User: The target is a bacterial YdhG-like domain-containing protein: MRPKPPKTPDDYVELQQGWVRHYVEYLREHVQAAAAVTETLMWGHLVYLSDGPVLLIRAEGKRVLFAFWRGKRLQEVAPTLRPVGNYEMATIEIHEGQLPSPAVIESLVSRAVLLNKQLGNPQDVS
The starting design is a 65-residue minibinder: GPRGFSDEVIEMFAEVVETDGPNAIQMLEYFYSLLSSSVDEEEQRELDRLYREFRRRAEELRRAQ

Folding the sequences together gives this model.
């Protein structure tokens, strides 16, 4: 039976189970500790905004995805960031036992927020 | 199952097309690539079909603007 779509970030987290839920809660905590971001739910994902989208978190049954709109510019902080799609987006694919340290998360987030401030909203493409 | 997967993708792709404007094709490509890394063969066939359908819709909307 398919669960009903969540309407809020808290509802999204409540649907997750096991180590996936723990990892999402952990990422959520450290993302919000790193910078003043707005947490929302978009496209069925946790999305964090500061001068446009900064990052998203997607929970799947066997992995958690931690993706940055300008992630290609952050690979020196986290070499596990893999470019996905055609833009500057890059994603850390997190499996059980592979949770990044708080210091890495906070560095990624603070730099990503700064990139939006310096370069503008990554969605301003025409 | 494939029906639950299909419904999730439809909701996601529809929202992308509705809300992302000029970025819709880019976000569809992102989610298509992302999901393709984790689906089985049956899910991949559904994902391919839905991606083609929603990409066509996004391209049509872009040209109308």
């Amino acid at each position: 039976m398919r669960p009903k779509p969540p309407k809020t970030p808290d509802d999204y987290v409540e649907l997750q189970q096991g180590w996936v839920r723990h990892y999402v809660e952990y990422l959520r905590e450290h993302v919000q500790a790193a910078a003043a971001v707005t947490e929302t739910l978009m496209w069925g994902h946790l999305v964090y905004l500061s001068d446009g989208p900064v990052l998203l978190i997607r929970a799947e049954g066997k992995r958690v995805l931690f993706a940055f709109w300008r992630g290609k510019r952050l690979q020196e902080v986290a070499p596990t960031l893999r470019p996905v799609g055609n833009y500057e987006m890059a994603t850390i694919e997190i499996h059980e036992g592979q949770l990044p340290s708080p210091a890495v998360i906070e560095s990624l987030v603070s730099r990503a927020v700064l990139l939006n401030k310096q370069l503008g909203n990554p969605q301003d493409v025409s | 199952g494939p029906r639950g997967f299909s419904d999730e993708v439809i909701e996601m792709f529809a929202e992308v097309v509705e809300t992302d404007g000029p970025n819709a094709i880019q976000m569809l490509e992102y989610f298509y690539s992302l999901l393709s890394s984790s689906v089985d063969e049956e899910e991949q066939r559904e994902l391919d079909r839905l991606y083609r359908e929603f990409r066509r819709r996004a391209e049509e909307l872009r040209r109308a603007q």
How does it sit?

Expert: All structures and binding effects here are computed, not measured. Two binder helices form the interface. On the first, Met12, Glu15, Val16 and Asp20 surround target Trp43, while Asp7, Glu8 and Glu11 pair with target arginines. On the second, Met27, Tyr30, Phe31 and Leu34 cover a largely hydrophobic patch including target Trp43, Leu56, Leu65 and Trp69. This design is the first baseline.

User: What does Asp20→Asn/Leu35→Ala do to the binder?

Expert: This candidate is predicted to bind worse. Asn20 keeps a hydrogen bond to target Gln123 but gives up Asp20's bond and packing with target Trp43. Leu35 only grazed the target, so the change at 20 may matter more.

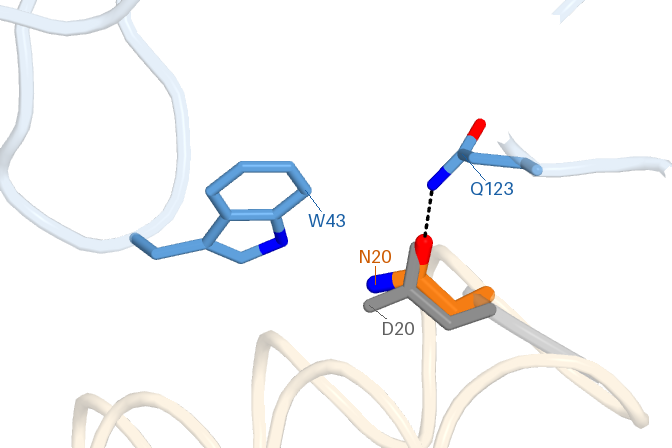
Asp20→Asn near target Trp43 and Gln123, with the old side chain gray, the new orange and target residues blue. Here and below, any dashes link polar atoms that lie close in one sampled model; the text counts only contacts that most of the models share.

User: And Met12→Trp/Gln26→Asn?

Expert: The predicted effect is strongly negative. Trp12 keeps methionine's partners, target Trp43 and His45, and also reaches Gly44 and Arg58, while Asn26 still lies against target Tyr87. The contacts don't explain the drop.

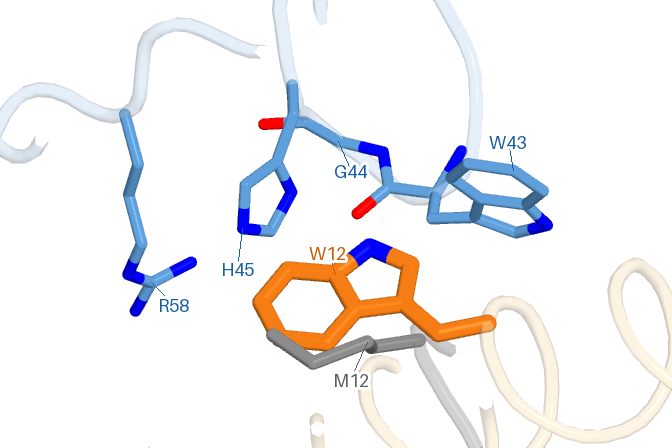
Met12→Trp beside target Trp43, Gly44, His45 and Arg58.

User: What about Glu8→Thr/Leu34→Lys?

Expert: It is predicted to bind far more weakly. Thr8 cannot form Glu8's salt bridge with target Arg58. Lys34 still touches target Leu65 but loses a backbone hydrogen bond to Arg63. Both changes plausibly make the binder less suited to these positive target side chains.

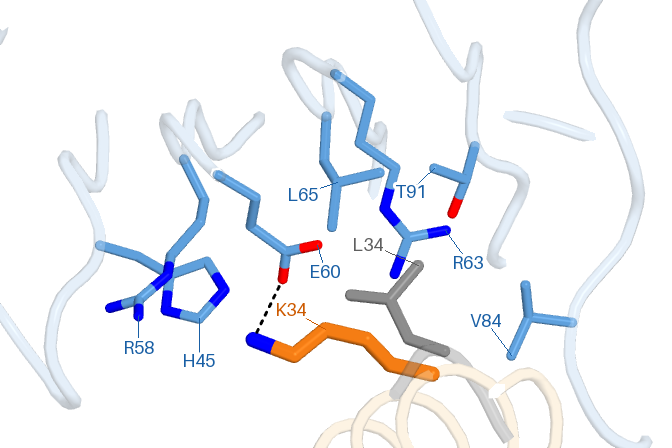
Leu34→Lys near target Arg58, Arg63 and Leu65.

User: How does Glu11→Gln/Gln26→Val/Phe31→Leu fare?

Expert: It is predicted to be harmful. Uncharged Gln11 loses the salt bridge to target Arg2. Phe31 rested on target Trp43, His45 and Leu56, whereas Leu31 only brushes His45. Val26 adds contact with target Val125, apparently too little to compensate.

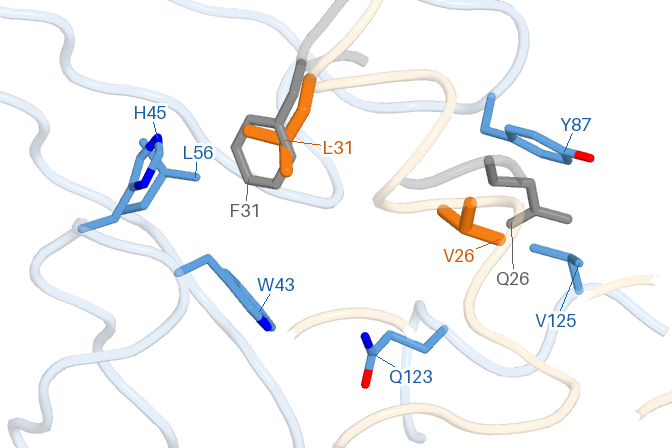
Gln26→Val and Phe31→Leu near target Trp43, His45, Tyr87 and Val125.

User: And Gln26→Arg/Ser33→Ala?

Expert: This pair is predicted to bind better and becomes the baseline. The contacts offer no clear reason: Arg26 lies on target Tyr87 as glutamine did, and position 33 still skims target Val84 and Gly85. Arginine can pair well with aromatic rings and alanine favors helices, so either could contribute.

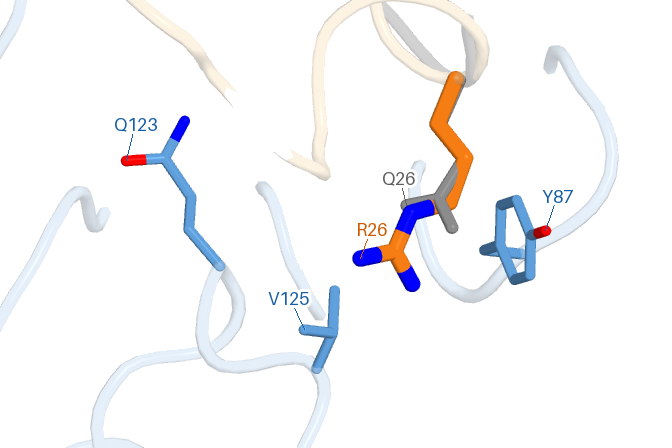
Gln26→Arg near target Tyr87, Gln123 and Val125.

User: What happens with Pro22→Ala/Leu35→Gln?

Expert: The predicted effect is negative. Gln35 turns a glancing contact into a hydrogen bond with target Glu60, but Ala22 loses proline's contact with target Val125. Binder Met12 and Phe31 also lose packing, which may outweigh the new bond.

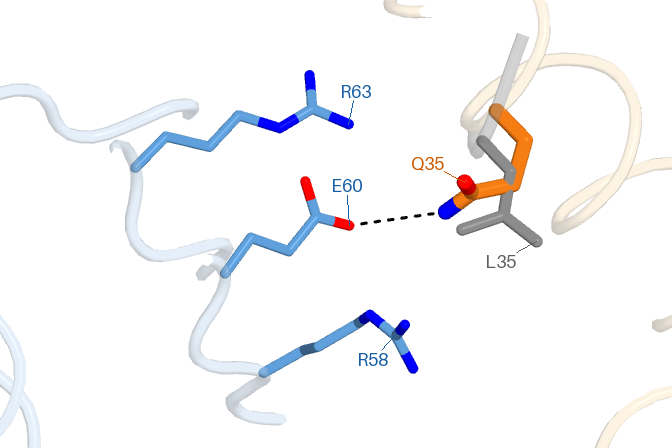
Leu35→Gln near target Arg58, Glu60 and Arg63.

User: What about Glu11→Asp/Met12→Ile?

Expert: These substitutions are predicted to be beneficial and join the baseline. Asp11 preserves the salt bridge to target Arg2, and Ile12 stays on target Trp43 and His45. Elsewhere, binder Asn23 and Arg26 gain hydrogen bonds to target Asp124. Shorter side chains may seat the helices better, though neither substitution can be credited alone.

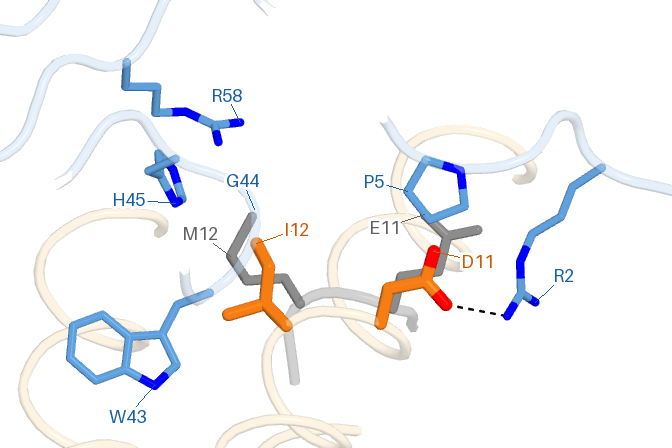
Met12→Ile and Glu11→Asp near target Arg2, Trp43 and His45.

User: And Asp7→Met/Glu29→Met/Phe31→Tyr?

Expert: This candidate is predicted to bind much worse. Met7 still touches target Arg2, but Met29 trades glutamate's hydrogen bond with target Tyr87 for packing on Asn86. Tyr31 bonds to target His45 while losing Leu56 and Trp69, suggesting that a hydroxyl fits this hydrophobic patch poorly.

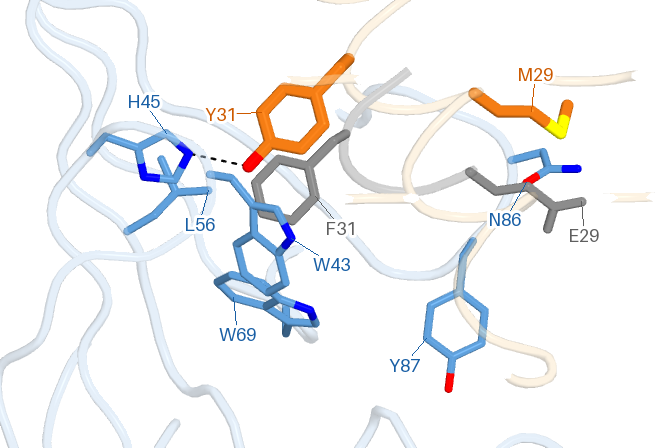
Phe31→Tyr and Glu29→Met near target His45, Leu56, Trp69 and Tyr87.

User: How about Glu8→Tyr/Glu29→Asp?

Expert: It is predicted to be very harmful. Tyr8 packs against target Arg58 and hydrogen-bonds to it, but the salt bridge is gone. The shorter Asp29 bonds to target Asn86 instead of Tyr87. Glutamate's charge at 8 and its reach at 29 may both matter.

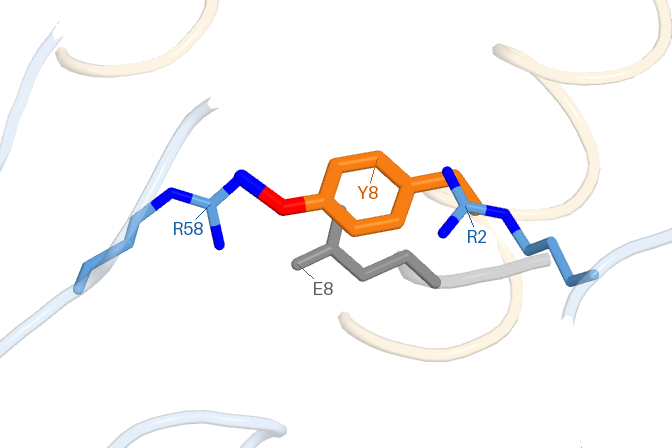
Glu8→Tyr near target Arg2 and Arg58.

User: What does Ile12→Pro/Leu34→Ala do?

Expert: The predicted effect is severely negative, and no reliable binding arrangement emerges. Ile12 covered target Trp43 and His45, and Leu34 met target Leu56. Proline probably disrupts the first helix, while alanine removes hydrophobic bulk from the second.

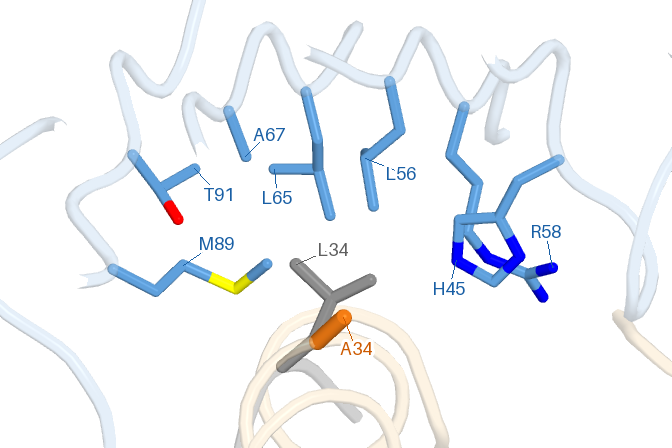
Leu34→Ala near target Leu56, Leu65 and Met89.

User: And Tyr30→Lys/Phe31→Ala?

Expert: It is predicted to bind far worse, in a different orientation. The two rings spanned target Trp43, His45, Leu56, Trp69, Tyr87 and Met89. Now Lys30 touches target Trp43 and Gln123, and Ala31 only Trp43. The aromatic pair likely holds the second helix in place.

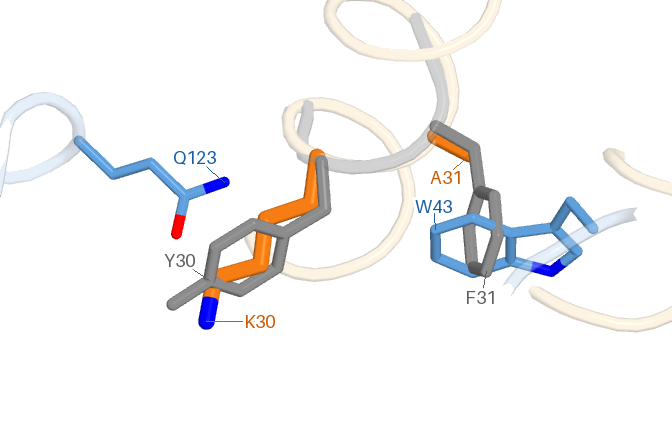
Tyr30→Lys and Phe31→Ala near target Trp43 and Gln123, with the old binder laid onto the new pose.

User: What about Asp11→Trp/Glu15→Val/Glu29→Phe?

Expert: The combination is predicted to be highly deleterious, leaving the binder's placement uncertain. The original acids bonded to target Arg2, the Trp43 backbone and Tyr87, respectively. Their hydrophobic replacements presumably cannot stand in for those polar links.

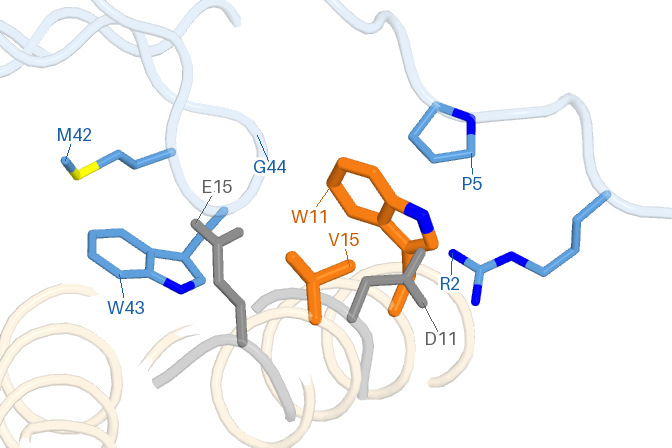
Asp11→Trp and Glu15→Val near target Arg2, Met42 and Trp43.

User: How does Met27→His/Leu35→Asp fare?

Expert: It is predicted to bind much more weakly. His27 replaces methionine's packing on target Trp69 with a hydrogen bond, and Asp35 gains a salt bridge to target Arg58. However, binder Asp11, Ile12 and Asp20 all lose contacts, so the new bonds may come at the first helix's expense.

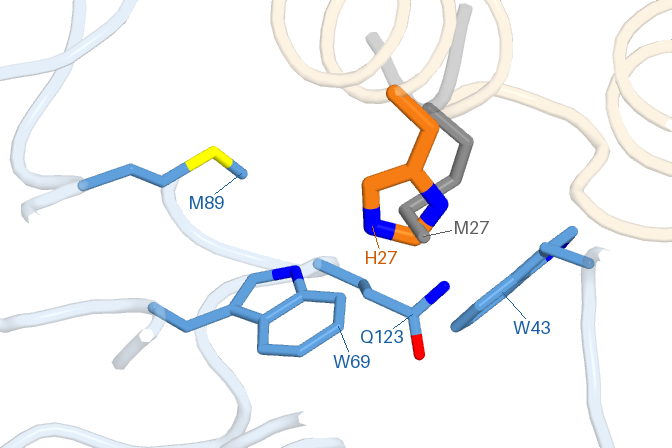
Met27→His among target Trp43, Trp69, Met89 and Gln123.

User: And Glu15→Thr/Asn23→Leu?

Expert: This is predicted to be strongly deleterious. Thr15 and Leu23 still touch target Trp43 and Gln123, but the hydrogen bonds to the target's Trp43 backbone and Asp124 disappear. Binder Arg26 loses its bonds to the target backbone too. Packing alone seems insufficient here.

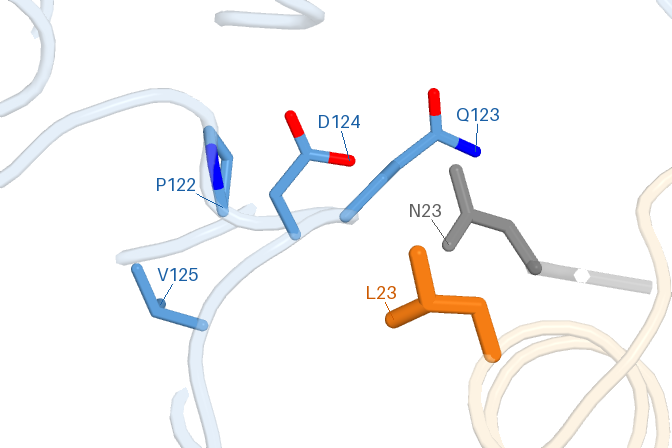
Asn23→Leu beside target Pro122, Gln123, Asp124 and Val125.

User: What happens with Asn23→His/Met27→Asn/Val39→Ala?

Expert: It is predicted to bind more tightly and becomes the baseline. His23 retains the hydrogen bond to target Asp124. Asn27 gives up methionine's packing on target Trp43 and Trp69 but bonds to Gln123, and position 39 stays clear of the target. Polar pairing along this stretch may explain the gain, though no substitution is isolated.

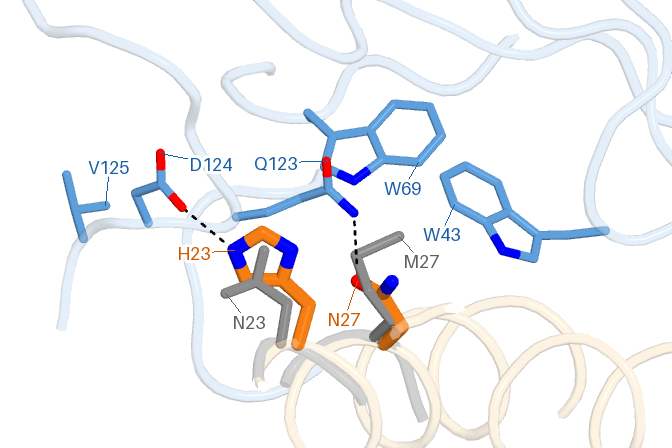
Asn23→His and Met27→Asn near target Trp43, Gln123 and Asp124.

User: And Asp7→Trp/Ile12→Val?

Expert: The pair is predicted to be neutral, so the baseline stays. Trp7 rests against target Arg2 without aspartate's salt bridge, and Val12 keeps target Trp43 but not His45. Those losses appear tolerable or offset.

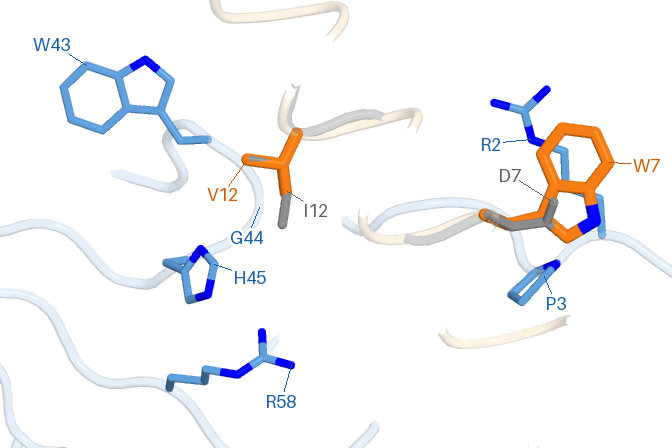
Ile12→Val and Asp7→Trp near target Arg2, Trp43 and His45.

User: Which design is best overall?

Expert: The one carrying Glu11→Asp/Met12→Ile/Asn23→His/Gln26→Arg/Met27→Asn/Ser33→Ala/Val39→Ala. It is predicted to bind far better than the start, with a confidently modelled interface.
Its sequence is: GPRGFSDEVIDIFAEVVETDGPHAIRNLEYFYALLSSSADEEEQRELDRLYREFRRRAEELRRAQ

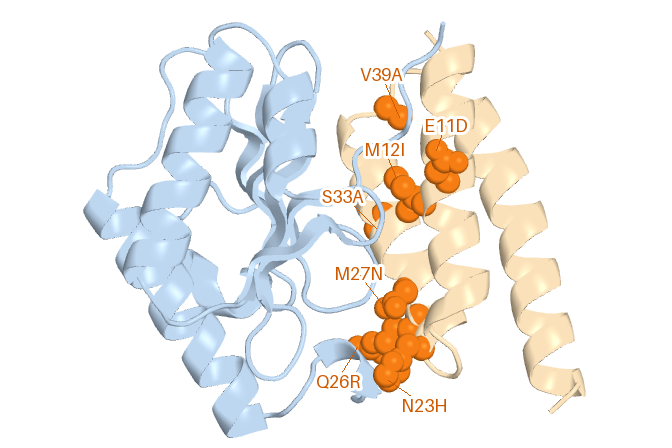
The final complex, with the target pale blue, the binder pale orange and side chains that differ from the start as orange spheres.

User: What does this target want from a binder?

Expert: The predictions favor a hydrophobic center with polar edges, although every candidate combined substitutions, so single-position preferences are inferences. At the center, they favor binder Tyr30, Phe31 and Leu34 over target Leu56, Trp69 and their neighbors. Target Trp43 is best enclosed by a compact branched residue at binder position 12, Val16, and hydrogen-bonding Glu15 and Asp20.

At the edges, they favor binder Glu8 against target Arg58, and Arg26 and Glu29 at target Tyr87. Hydrogen-bonding side chains such as His23 and Asn27 suit target Asp124 and Gln123. An acid at binder position 11 appears in every improved design, though its bridge to target Arg2 is absent from the final model.

They disfavor proline or tryptophan at 12, replacing the central rings, lysine or alanine at 34, and hydrophobic residues at 15, 23 or 29. They also caution against chasing a new polar bond at 35 when established contacts slip in return.